Designing a minibinder against a hemerythrin domain protein

The starting design is a 63-residue minibinder that lays two helices against a hemerythrin domain-containing protein from Micrococcales. All structures here are computed, and every effect on binding comes from calculation rather than experiment.

Target sequence: MYLEEEFLFPPIREAGLLMPVMVMIREHGALWQLMDALTELLDENDPADVDDELLSTCRALLDQLDQHNSKEEPIIYPHADADLDEQAAAHLVDFLESGRTPAGWVCEAAR

Starting binder sequence: MRRRPRSPRSSISSLIRRVRRRRRRDARGAVFSLYSAFSGDPERVALILAAAEFLAFREFGLI

Computed backbone of the complex, before any changes:
Amino acid sequence: MYLEEEFLFPPIREAGLLMPVMVMIREHGALWQLMDALTELLDENDPADVDDELLSTCRALLDQLDQHNSKEEPIIYPHADADLDEQAAAHLVDFLESGRTPAGWVCEAAR
Amino acid sequence: MRRRPRSPRSSISSLIRRVRRRRRRDARGAVFSLYSAFSGDPERVALILAAAEFLAFREFGLI
């Protein structure tokens, strides 16, 4: 999410790919909320006694991730080669080598 | 000239996919170490481990 929203979406939107980026940002928000819910459920559950809410949240997350990634990877990622200038590409490469999501960052649609 | 400067190794989309695959393998190992204590049905344990892998992925910004 951070990679796409910080490094990919701005130049790709500027290049004219508006609707696919808007869909990805919206799906990031839904995924973010599911991931937060999963984190809380993992903290609450006793490893010896797994409840149905934890399992249904896991299934929902995996299903939505699969649908999201099946669109993002073939549609968004090829535009990284086309739409980033040299400086933006260098910054993205530096992030890929050693970067992490900044502490306190939340995806745009979950803010 | 024996190499193309614009070869696949300089492709940003290739690099993103490669780093995601590597981080996913690393996340599987870490998640297994943290959550392998979940007991019960192996199918349920596998489901929890697969989902928790993507929590680690969010940390790297790669989801």
């Amino acid at each position: 999410m951070y990679l796409e929203e910080e490094f990919l979406f701005p130049p790709i939107r500027e290049a004219g790919l508006l609707m696919p980026v808007m869909v990805m940002i919206r799906e990031h928000g839904a995924l973010w909320q599911l991931m937060d819910a999963l984190t809380e459920l993992l903290d609450e559950n006793d490893p010896a006694d797994v409840d149905d809410e934890l399992l249904s949240t896991c299934r929902a997350l995996l299903d939505q991730l699969d649908q999201h990634n099946s669109k993002e990877e073939p549609i968004i990622y090829p535009h990284a080669d086309a739409d980033l200038d040299e400086q933006a590409a260098a910054h993205l490469v530096d992030f890929l080598e050693s970067g992490r999501t900044p502490a306190g960052w939340v995806c745009e649609a979950a803010r | 000239m024996r190499r193309r400067p614009r070869s696949p190794r300089s492709s940003i989309s290739s690099l993103i996919r490669r780093v995601r695959r590597r981080r996913r393998r690393d996340a599987r190992g870490a998640v297994f170490s943290l959550y392998s204590a979940f007991s019960g049905d192996p199918e349920r344990v596998a489901l929890i481990l697969a989902a928790a892998e993507f929590l680690a992925f969010r940390e790297f910004g790669l989801i």

The binder's first helix rests on target Tyr77, Leu92 and Leu96. Its second follows a hydrophobic stretch including target Leu55, Cys58 and Leu62, then forms salt bridges with Asp36 and Arg100. Each trial mutates the parent sequence, meaning the best design so far. Mutated residues always belong to the binder.

1. What happens with Arg3 to Glu, in the opening loop, and Val19 to Glu, in the first helix? The pair is expected to reduce affinity. Position 3 has no stable contact either way, and Glu19 still touches target Leu96. Binder Leu15, however, loses target Val93 and Leu96, which may account for the cost.

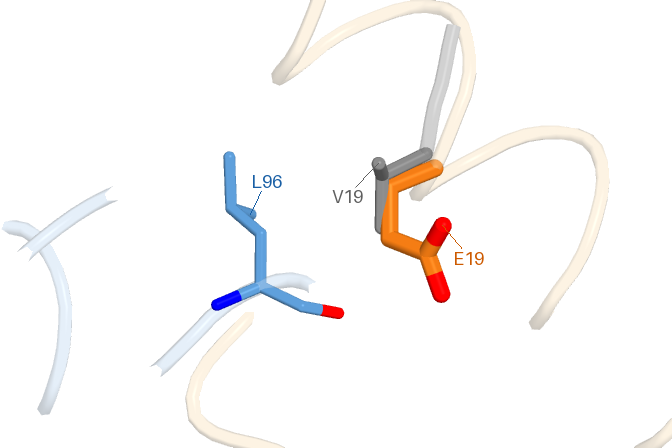
Val19 to Glu beside target Leu96, with the old side chain gray, the new one orange and the target blue. Throughout, dashed lines are the polar contacts of just the one model drawn; the text counts only contacts that most of the models share.

2. How does the second helix take Arg44 to Leu and Ala51 to Leu? Together they are expected to reduce affinity sharply. Position 44 lets go of target Leu55, while position 51 keeps target Cys58 but loses Leu62. Leucine may be too bulky where alanine sat, though neither mutation is tried alone.

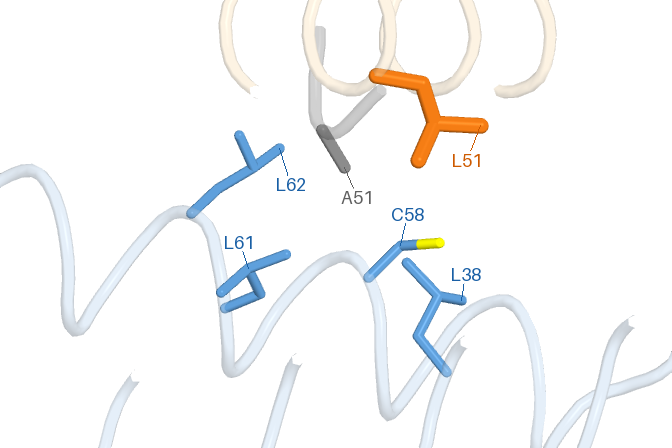
Ala51 to Leu among target Leu38, Cys58, Leu61 and Leu62.

3. What about Glu59 to Met and Phe60 to Leu, at the end of that helix? A large reduction in affinity is expected. Met59 gives up glutamate's salt bridge to target Arg100 and its backbone hydrogen bonds with Thr101. Leu60 only grazes Arg100, against which the phenylalanine rested. Weakening both neighbors at once probably loosens this end.

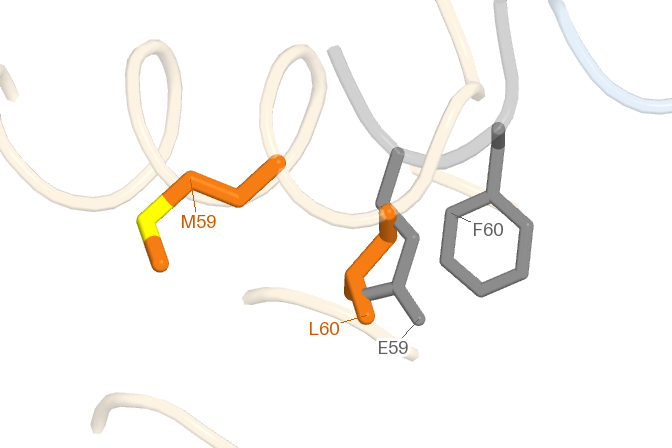
Phe60 to Leu and Glu59 to Met, with the old binder overlaid on the new pose and no target residue near enough to draw.

4. How do Ile12 to Lys and Arg23 to Trp fare in the first helix? They are expected to reduce affinity greatly. Ile12 nestles against target Ala80, Ala89 and Leu92, whereas Lys12 merely brushes Asp81. Trp23 loses arginine's faint contact with target Leu96 and Glu97. A charged side chain plausibly suits the nonpolar site around position 12 poorly.

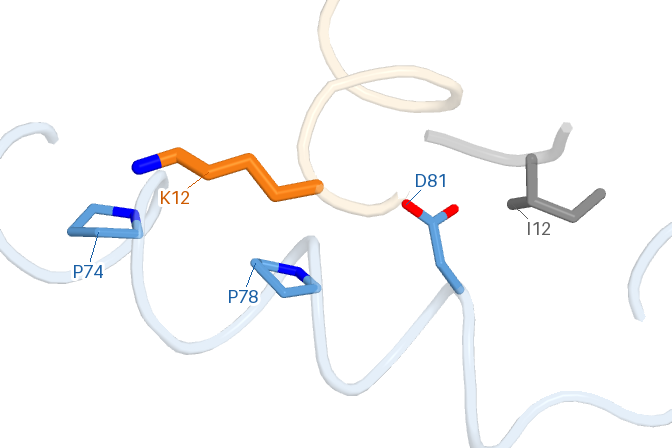
Ile12 to Lys near target Pro74, Pro78 and Asp81, with the old binder overlaid on the new pose.

5. What follows from Ser13 to Leu, in the first helix, and Ile63 to Val, at the C-terminus? This pair is expected to enhance affinity, and it becomes the parent sequence. Leu13 gives up serine's hydrogen bonds to target Asp81 but lies against Glu73 as well as Tyr77. Val63 keeps target Met1 and Met35 while losing Leu65. The broader nonpolar surface at 13 may outweigh the lost bonds.

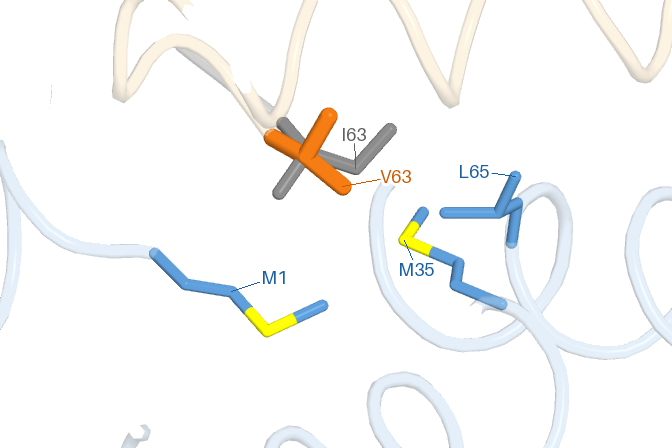
Ile63 to Val beside target Met1, Met35 and Leu65.

6. What do Ser7 to Asp, in the opening loop, and Ile48 to Leu, in the second helix, do? A reduction in affinity is expected. Position 7 stays clear of the target. Ile48 sits snugly on target Val50, Leu54 and Leu55, but Leu48 only skims Val50, Leu54 and Cys58. The different branching may fit less well in this parent.

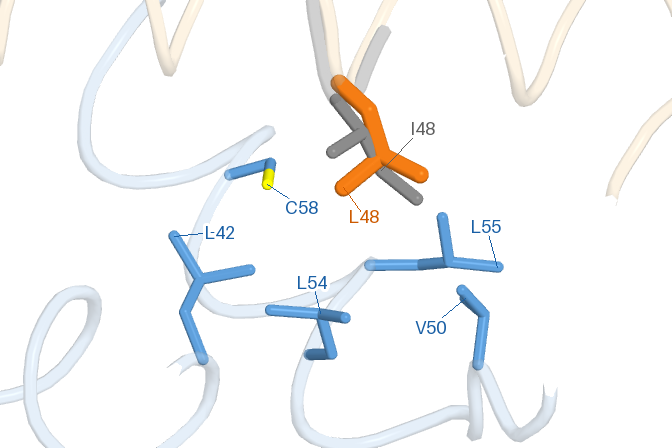
Ile48 to Leu amid target Leu42, Val50, Leu54, Leu55 and Cys58.

7. Where do Ser11 to Pro, just before the first helix, and Ala50 to Glu, in the second, lead? Affinity is expected to stay about the same, so the parent stands. Pro11 presses on target Asp81, which serine hardly reached. Glu50 keeps alanine's contact with target Leu62, perhaps because its charged tip can reach solvent.

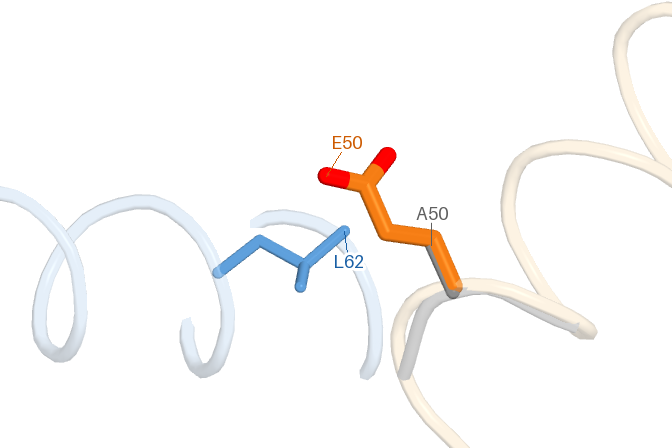
Ala50 to Glu next to target Leu62.

8. What if Val19 to Glu is paired with Val31 to Ala, also in the first helix? Little change in affinity is expected. Glu19 again touches target Leu96, and position 31 has no lasting contact. Glutamate at 19 is thus tolerated here, suggesting that the loss in trial 1 depended on its companion mutation or its parent.

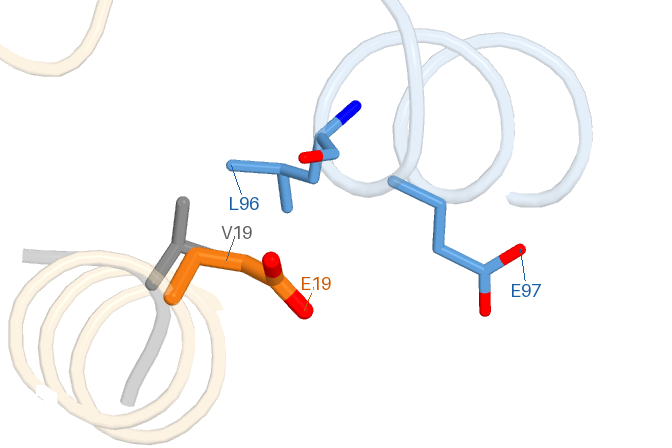
Val19 to Glu near target Leu96 and Glu97.

9. How does the second helix respond to Leu47 to Asn and Phe54 to Leu? These are expected to reduce affinity. Leu47 spans target Leu55, Cys58 and Arg59, while Asn47 reaches only Leu62. Position 54 keeps target Leu65 and trades Leu62 for Leu61. Binder Arg44 gains salt bridges to target Asp51 and Asp52, but these apparently cannot repay the lost hydrophobic contact.

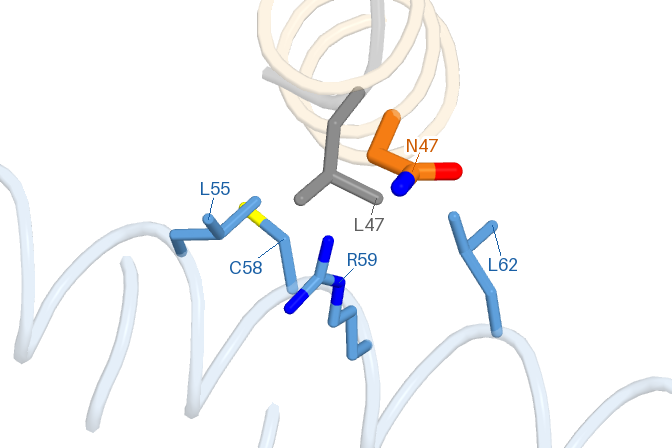
Leu47 to Asn beside target Leu55, Cys58, Arg59 and Leu62.

10. And Leu47 to Phe with Arg58 to Pro, in the same helix? They are expected to reduce affinity severely, and the binder can no longer be placed reliably. In the parent, Leu47 covers target Leu55, Cys58 and Arg59, while Arg58 rests on target Trp32 and Met35 and pairs with Asp36. Proline cannot form that salt bridge and tends to break helices, but the bulky phenylalanine could also contribute.

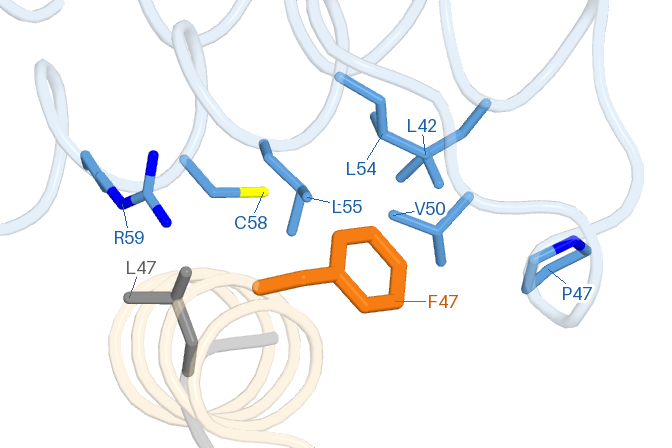
Leu47 to Phe with target Leu42, Pro47, Val50, Leu54, Leu55, Cys58 and Arg59.

11. What comes of Ile12 to His and Glu59 to Tyr, one in each helix? A steep drop in affinity is expected, with no trustworthy binding pose. The mutations replace both the isoleucine against target Leu8, Ala80 and Leu92 and the glutamate paired with target Arg100. As in trial 4, a polar residue at 12 is a plausible cause, though not an isolated one.

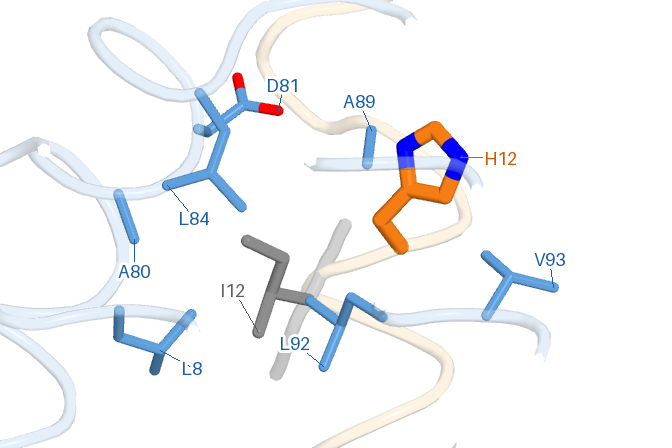
Ile12 to His among target Leu8, Ala80, Asp81, Leu84, Ala89, Leu92 and Val93.

12. What is the effect of Arg44 to Glu and Phe54 to Val, in the second helix? They are expected to enhance affinity, and both enter the parent sequence. Glu44 touches target Leu55 just as arginine did. Val54 keeps target Leu65 and exchanges Leu62 for Met35 and Leu61. A compact side chain may let the helix settle more closely, although the charge reversal could matter too.

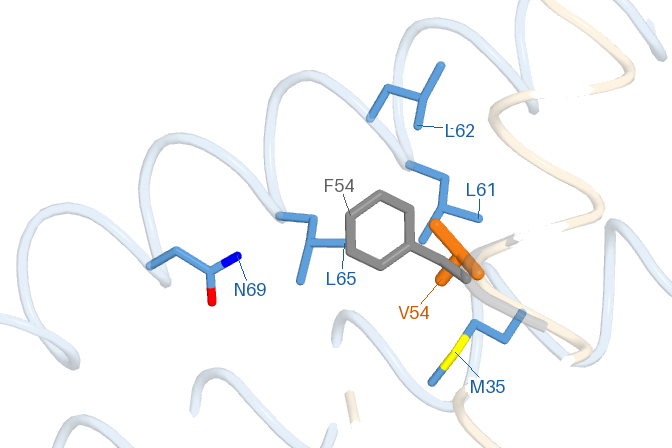
Phe54 to Val near target Met35, Leu61, Leu62, Leu65 and Asn69.

13. How do Ile16 to Val, in the first helix, and Phe57 to Leu, in the second, turn out? Enhanced affinity is expected, making this the new parent. Val16 retains target Leu3 and Tyr77 and adds Leu96, while position 57 has no persistent contact before or after. Binder Arg20 also gains a salt bridge to target Glu73, so the first helix may be better seated.

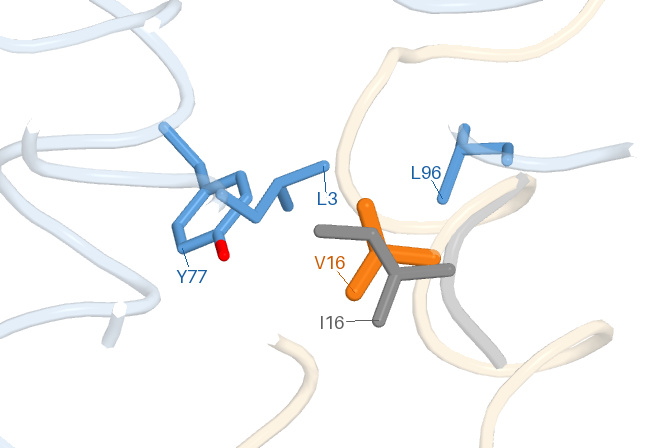
Ile16 to Val beside target Leu3, Tyr77 and Leu96.

14. What does Ile48 to Leu do alongside Leu62 to Val, in the binder's tail? The pair is expected to leave affinity roughly unchanged, and it is not kept. Leu48 holds target Leu54 but loses Leu55. Position 62 only grazes target Met1 and Leu96 either way. Set beside trial 6, this suggests leucine at 48 is tolerable in some settings.

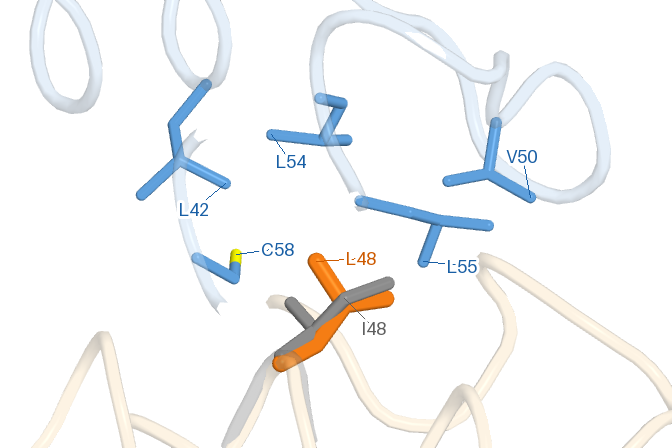
Ile48 to Leu with target Leu42, Val50, Leu54, Leu55 and Cys58.

15. What about Leu13 to Ala and Tyr35 to Thr, at opposite ends of the first helix? They are expected to reduce affinity. Ala13 keeps target Tyr77 but loses Glu73, and Thr35 no longer reaches target Leu42. Both side chains are shorter, so less surface is probably buried.

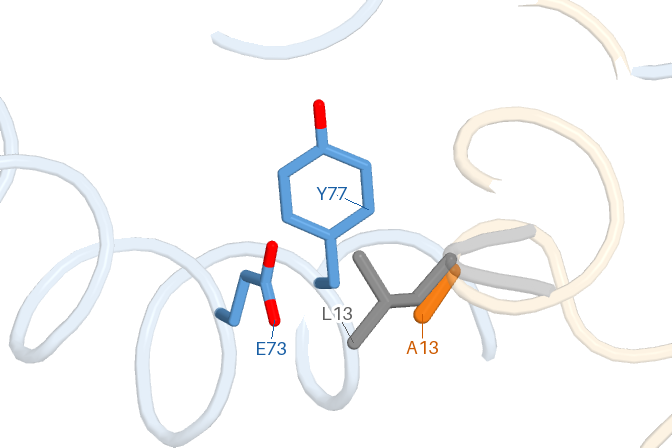
Leu13 to Ala near target Glu73 and Tyr77.

16. How do Val19 to Leu and Glu59 to Leu, one in each helix, compare with the parent? Essentially equal affinity is expected, so the parent remains. Leu19 still meets target Leu96. Leu59 loses the salt bridge to target Arg100 but keeps a backbone hydrogen bond with Thr101. Losing that bridge is therefore unlikely to explain trials 3 and 11 by itself.

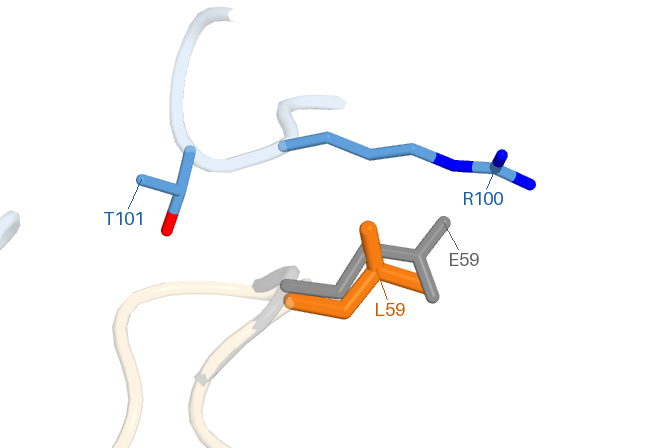
Glu59 to Leu beside target Arg100 and Thr101.

The best design comes from trial 13. It carries Ser13 to Leu, Ile16 to Val, Arg44 to Glu, Phe54 to Val, Phe57 to Leu and Ile63 to Val. Its interface is modelled with confidence, and its predicted affinity is far better than the starting design's.

Final binder sequence: MRRRPRSPRSSILSLVRRVRRRRRRDARGAVFSLYSAFSGDPEEVALILAAAEVLALREFGLV

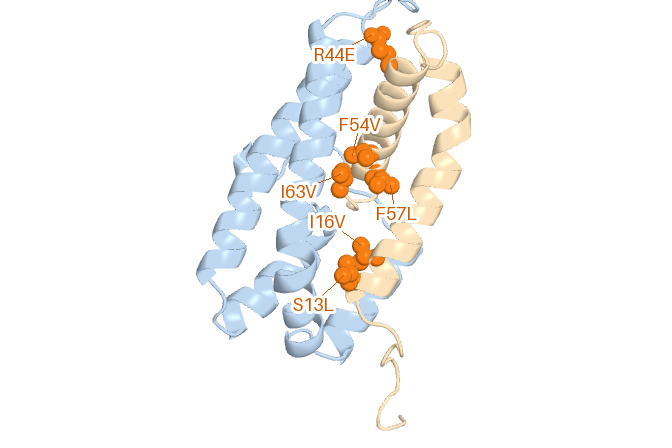
The final complex, with the target pale blue, the binder pale orange and side chains that differ from the start as orange spheres.

For this target, the predictions favor well-fitted hydrophobic side chains on both helices, though paired mutations leave individual roles uncertain. On the first helix, that means Ile12, Leu13 and Val16 around target Tyr77, Leu92 and Leu96, with Tyr35 reaching target Leu42. On the second, it means Leu47, Ile48, a small Ala51 and a compact Val54 along the target stretch from Leu54 to Leu65. The favored designs also keep binder Arg17 and Arg20 at target Glu73, Arg58 at target Asp36, Phe60 on target Arg100, and backbone hydrogen bonds to target Met1 and Thr101. Binder positions 19 and 50 appear more forgiving. The predictions argue against polar residues at 12 or 47, extra bulk at 47 or 51, proline at 58, shortening 13 and 35 together, and replacing 59 and 60 together.